The target was UPF0201 protein CSUB_C1074 from Caldiarchaeum subterraneum.

Target sequence: MNLSATVTAPVNFTEDEEKVAKALLNIFPKAVLIQKGDGKVVAHVEGTAGFEKLRMIIRSRRIRNTVRALLNKGLRDNTVTFYLNKQAASVGKVSFFEEGEVMALGPITVVVETDEPKKFIEWLTE

Starting minibinder: SKKKKKKKRIAKIKRQQKEAMENVKKQYKEEAKEAGSEEEAKEAFKSAMRVAKIVRRIYKRRFKDVNQ

All structures and binding outcomes were computed, not measured.

Step 1, p.Arg62Thr, replaced an arginine in binder helix 2 that lay against target Gln35 and formed a salt bridge with Asp38. It was likely a major setback. The variant could not be placed reliably, perhaps because threonine was too short to reach either partner. The starting design remained the parent.

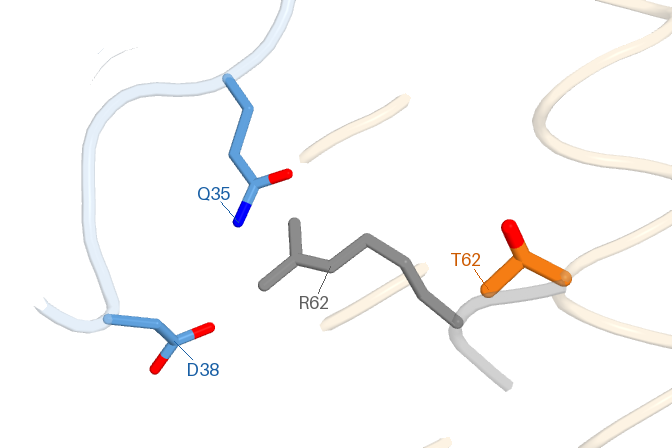
p.Arg62Thr (old side chain gray, new orange) with target Gln35 and Asp38 (blue). These views use one predicted model apiece and draw its polar contacts as dashes; a bond that most other predictions lack is treated as absent in the text.

Step 2, p.Ile54Val, shortened a helix 2 residue that only grazed target His44. The predicted binding call was a gain, and the variant became the parent. Valine settled against His44, and binder Val51 reached target Val32, suggesting that less bulk allowed a closer fit.

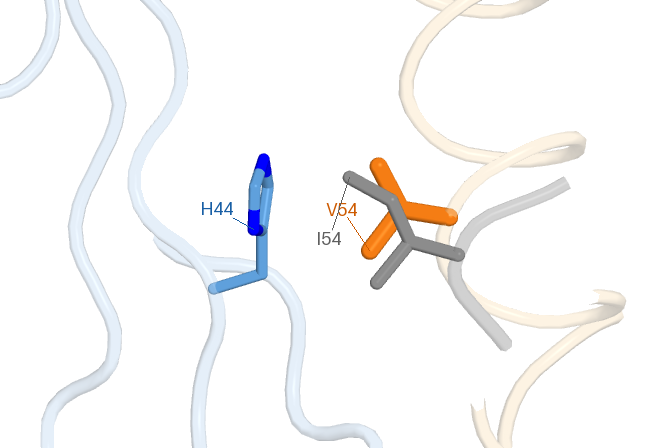
p.Ile54Val with target His44.

Step 3, p.Gln27Glu + p.Val54Ala + p.Tyr59His, altered residues that respectively touched target Lys30 and Val32, rested on His44, and hydrogen-bonded to the Ile34 backbone. As modeled, the combination appeared to impair binding severely. No dependable complex emerged, and no single substitution could be blamed.

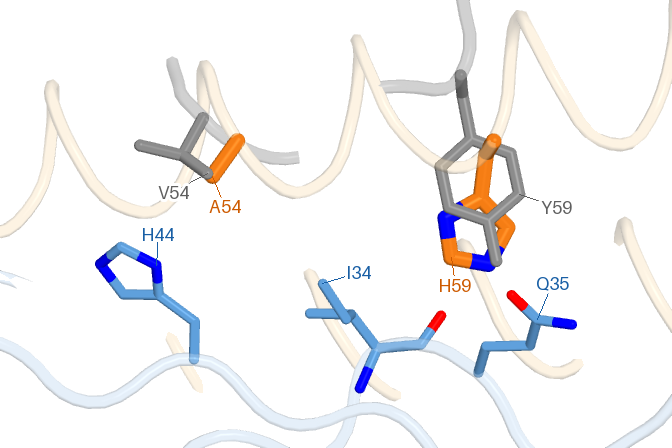
p.Val54Ala + p.Tyr59His with target Ile34, Gln35 and His44.

Step 4, p.Ala20Val + p.Val51Tyr, enlarged a helix 1 residue on target Ile34 and a helix 2 residue on target Val32, His44 and Glu46. Binding was expected to fall far below the parent's. The docking became uncertain, possibly because either larger side chain crowded the target's strands.

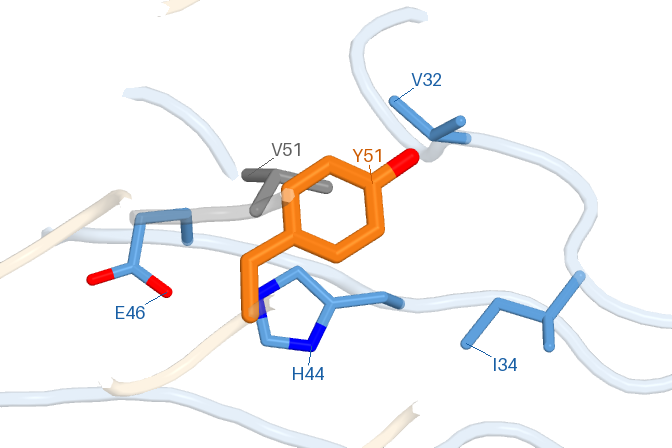
p.Val51Tyr with target Val32, Ile34, His44 and Glu46.

Step 5, p.Val51Thr + p.Val55Ala, changed that same helix 2 valine and another lying on target Ile34. The predicted outcome was a more stable complex, and both substitutions were carried forward. Thr51 kept target Val32 and His44 but left Glu46, and binder Arg62 lost a hydrogen bond to target Gln35. Ala55 stayed on Ile34, now joined by binder Ile58 and Tyr59, whose added packing may have outweighed those losses.

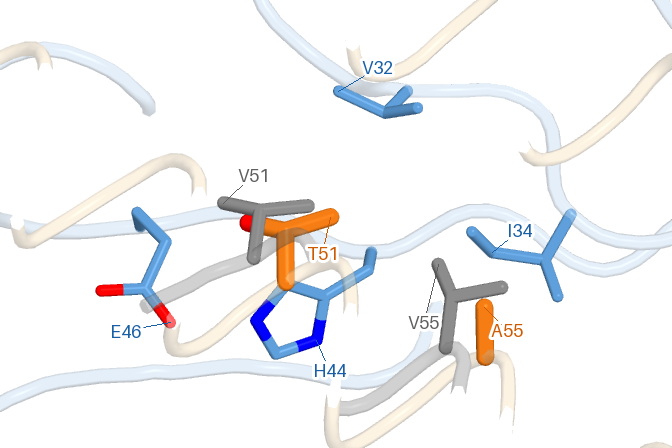
p.Val51Thr + p.Val55Ala with target Val32, Ile34, His44 and Glu46.

Step 6, p.Ile58Leu + p.Tyr59Ser + p.Asn67Leu, replaced those two partners of target Ile34 and an asparagine without lasting contacts. This binder was predicted to engage far less tightly than the parent. Leu58 covered target Ile34, Gln35 and Val42, but neither Ser59 nor Leu67 held the target. Losing the tyrosine's packing and backbone hydrogen bond was a plausible cause.

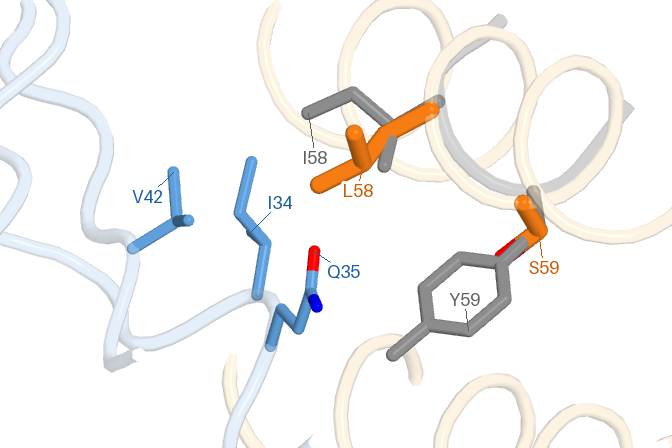
p.Ile58Leu + p.Tyr59Ser with target Ile34, Gln35 and Val42.

Step 7, p.Val54Ser, put a hydroxyl where valine met target His44. It was likely a setback. Serine still touched His44 and added a hydrogen bond to it, while binder Gln27 lost target Lys30. The bond probably did not make up for valine's nonpolar surface.

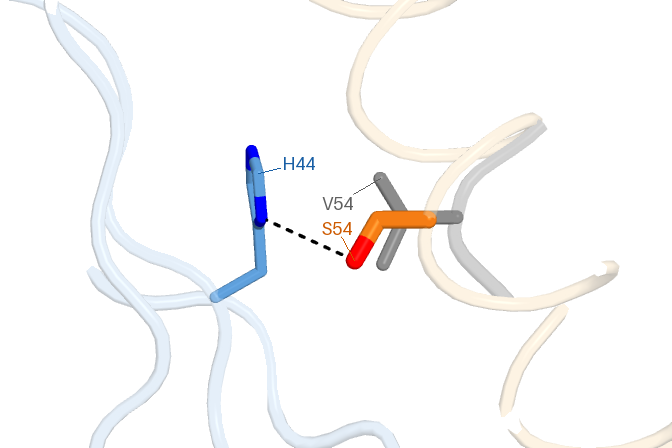
p.Val54Ser with target His44.

Step 8, p.Ala20Ser + p.Gln27Glu + p.Thr51Ile, changed the alanine on target Ile34, the glutamine on Lys30 and Val32, and the threonine on Val32 and His44. The computed call was a heavy loss of binding. Without a trustworthy bound structure, the cause stayed unresolved.

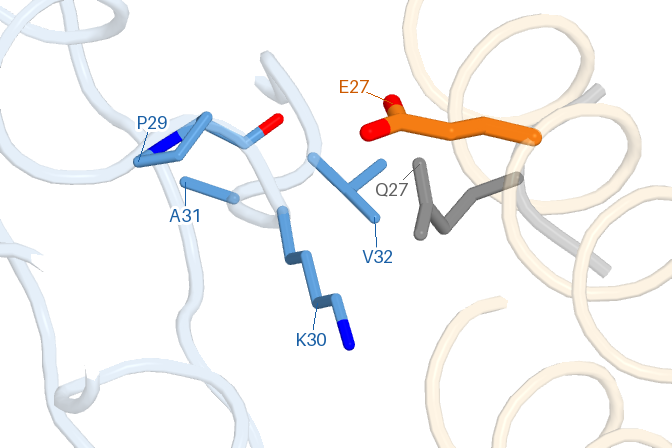
p.Gln27Glu, laid onto the parent's pose, with target Pro29, Lys30, Ala31 and Val32.

Step 9, p.Ile58Phe + p.Arg62Met, exchanged the isoleucine on target Ile34 and the arginine on Gln35 and Asp38. In the model, binding appeared essentially unaffected, and the parent was kept. Met62 preserved the Gln35 packing without the salt bridge, while Phe58 spread over target Ile34, Gln35 and Val42. Either the ring compensated, or length mattered more than charge at position 62.

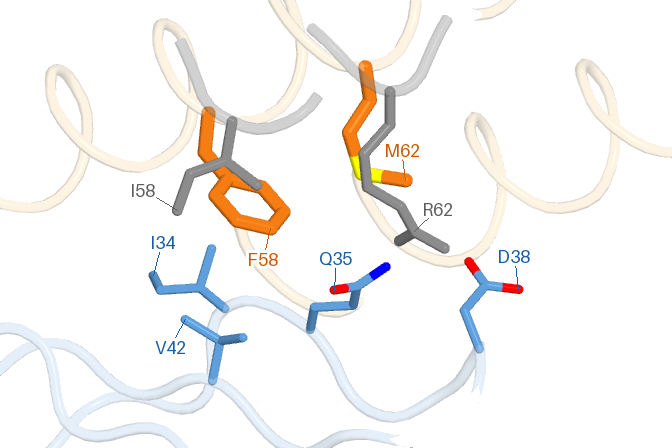
p.Ile58Phe + p.Arg62Met with target Ile34, Gln35, Asp38 and Val42.

Step 10, p.Ala55Ile, enlarged the helix 2 alanine facing target Ile34. Binding was expected to decrease relative to the parent. The isoleucine still touched Ile34, but binder Tyr59 stopped packing there, suggesting that a small residue at 55 left room for its neighbor.

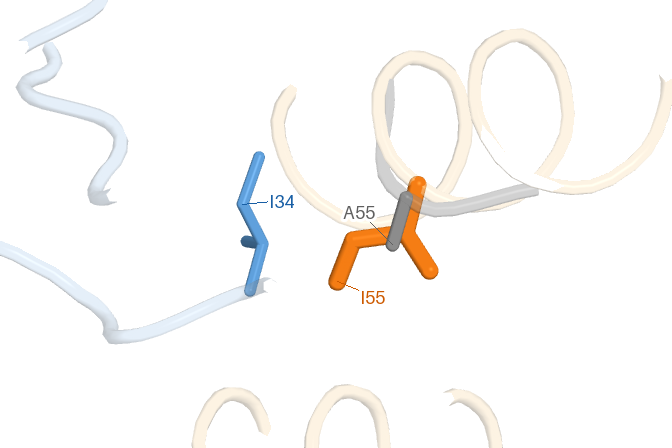
p.Ala55Ile with target Ile34.

Step 11, p.Arg50Lys + p.Arg62Gln, replaced the helix 2 arginines paired with target Glu46 and Asp38. The modeled outcome was a destabilized complex. Lys50 kept its salt bridge, whereas Gln62 only hydrogen-bonded to target Gln35. Binder Ile58 and Tyr59 also lost their packing against target Ile34, so that stretch of helix may have loosened.

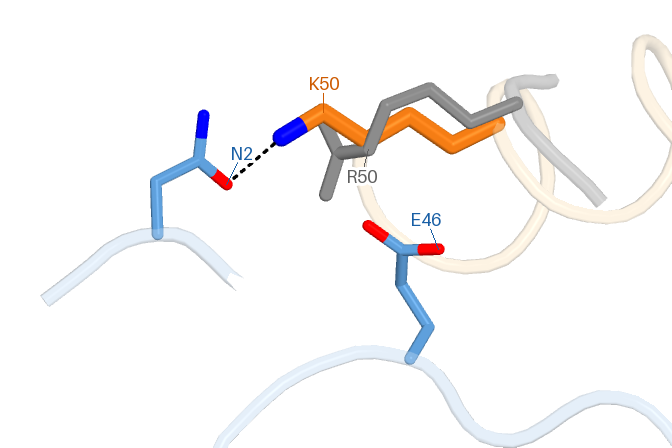
p.Arg50Lys with target Asn2 and Glu46.

Step 12, p.Val54Ile + p.Ile58Tyr + p.Arg62Gly, altered the valine on target His44, the isoleucine on Ile34, and the arginine on Gln35 and Asp38. This binder was predicted to hold the target much more weakly than the parent did. Ile54 touched His44, and Tyr58 reached target Ile34, Gln35 and Val42, but Gly62 had no stable partner. Glycine's missing side chain and poor helix propensity may have contributed, as may the reversal of step 2.

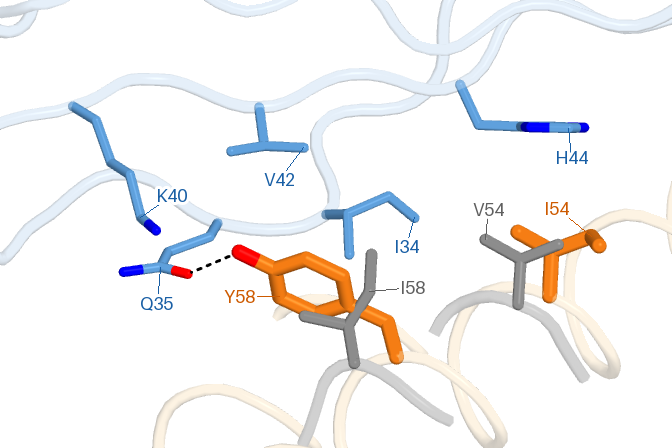
p.Val54Ile + p.Ile58Tyr with target Ile34, Gln35, Val42 and His44.

Step 13, p.Gln27Ser + p.Ala55Leu + p.Tyr59Arg, changed the glutamine on target Lys30 and Val32 together with the alanine and tyrosine on Ile34. It was likely a severe setback. No reliable binding mode was found, though added bulk and charge beside nonpolar Ile34 were reasonable suspects.

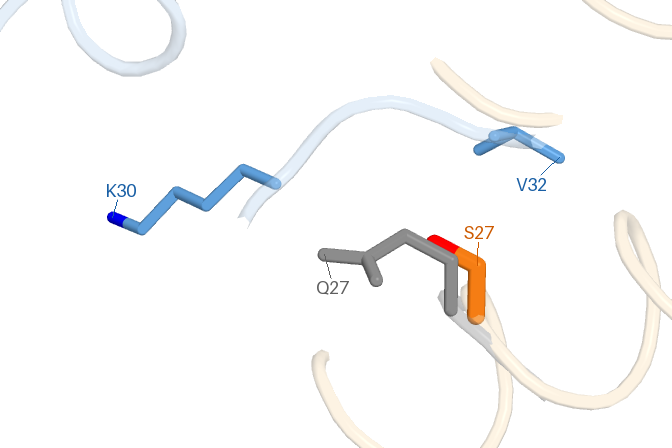
p.Gln27Ser with target Lys30 and Val32.

Step 14, p.Ala20Gly, removed the helix 1 methyl group resting on target Ile34. The predicted binding call was a large loss. Glycine merely brushed target Leu33 and Ile34, although binder Val24 gained target Val32. The methyl probably both filled a small space and steadied the helix.

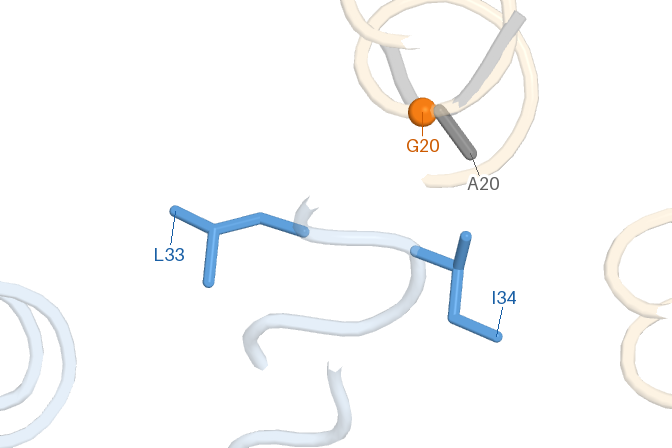
p.Ala20Gly with target Leu33 and Ile34.

Step 15, p.Asn23Trp, replaced a helix 1 residue hydrogen-bonded to the backbone of target Leu33. When modeled, it appeared to weaken binding greatly. Tryptophan lay across target Leu33 through Lys36 without that bond, and binder Gln27 lost target Lys30. Broad contact seemed a poor exchange for a well-placed polar anchor.

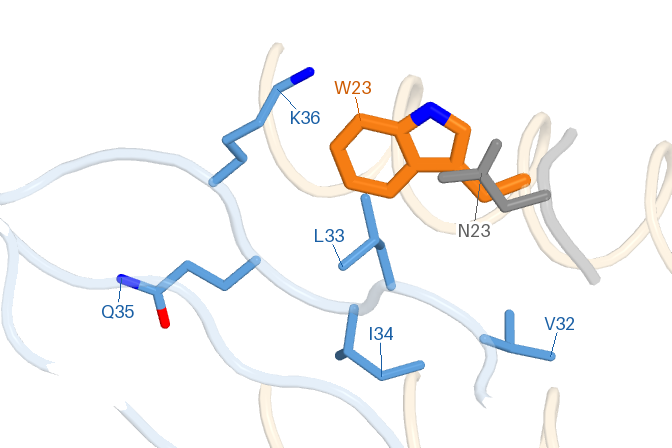
p.Asn23Trp with target Val32 through Lys36.

Step 16, p.Gln16Glu + p.Gln27Arg + p.Glu31Asp, involved helix 1, where Gln16 skimmed target Ile34 through Gly37, Gln27 lay on target Lys30 and Val32, and Glu31 had no persistent partner. Binding was expected to increase, and this variant became the parent. Arg27 kept the same partners, Glu16 remained marginal and Asp31 stayed free, while binder Arg50 gained packing against target Glu46. That packing had also appeared in weaker variants, so the contacts did not explain the gain.

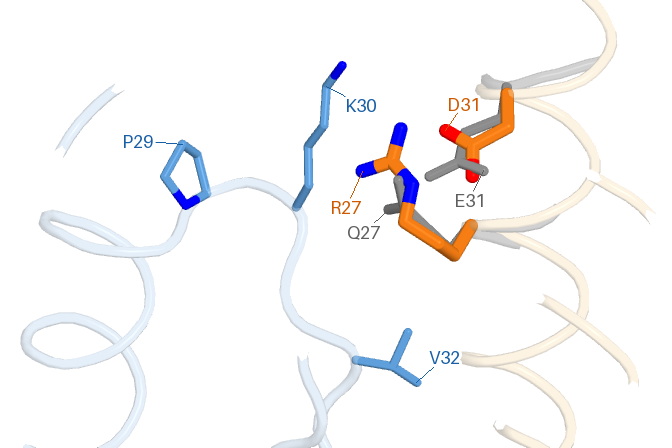
p.Gln27Arg + p.Glu31Asp with target Pro29, Lys30 and Val32.

Step 17, p.Glu16Gly + p.Glu34Ala, removed two helix 1 glutamates, the first grazing target Ile34, Lys36 and Gly37, the second salt-bridged to Lys30. The predicted outcome was a complex of about the same stability, and the parent was retained. Gly16 only brushed Ile34, and binder Ala34 made no lasting contact, suggesting that both charges were dispensable.

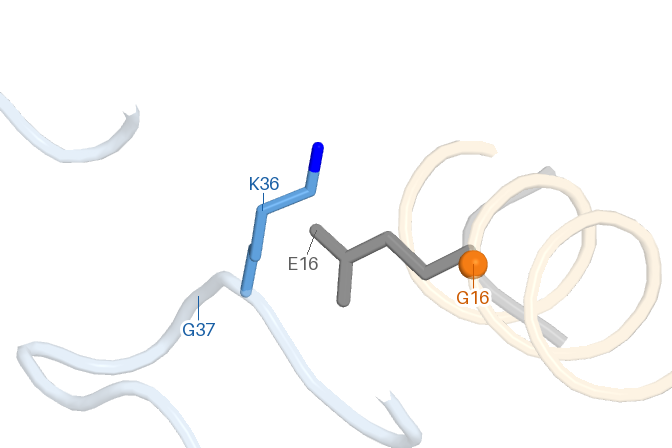
p.Glu16Gly with target Lys36 and Gly37.

The best design came from step 16 and was predicted to bind far better than the start. It carried p.Gln16Glu + p.Gln27Arg + p.Glu31Asp + p.Val51Thr + p.Ile54Val + p.Val55Ala.

Final sequence: SKKKKKKKRIAKIKREQKEAMENVKKRYKEDAKEAGSEEEAKEAFKSAMRTAKVARRIYKRRFKDVNQ

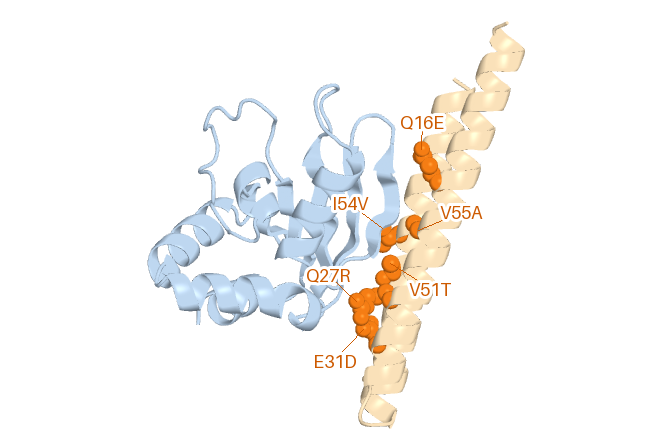
The final complex, with the target pale blue, the binder pale orange and the substituted side chains as orange spheres.

Overall, the predictions favored two helices fitted closely against target strand residues Val32, Ile34 and His44. Around Ile34, they preferred alanine at binder positions 20 and 55, a sizable nonpolar residue at 58 and tyrosine at 59, with binder Asn23 and Tyr59 hydrogen-bonding to the target backbone. Compact binder Thr51 and Val54 suited the surface around His44.

At the edges, the favored design used long side chains: Arg27 on target Lys30 and Val32, Arg50 on target Glu46, and Arg62 on target Gln35 and Asp38, where methionine was tolerated alongside binder Phe58. Single substitutions argued against glycine at binder position 20, tryptophan at 23, serine or isoleucine at 54, isoleucine at 55 and threonine at 62. Bulk at 51, glutamate at 27 and replacement of Tyr59 also looked unfavorable, although these were seen only in combinations.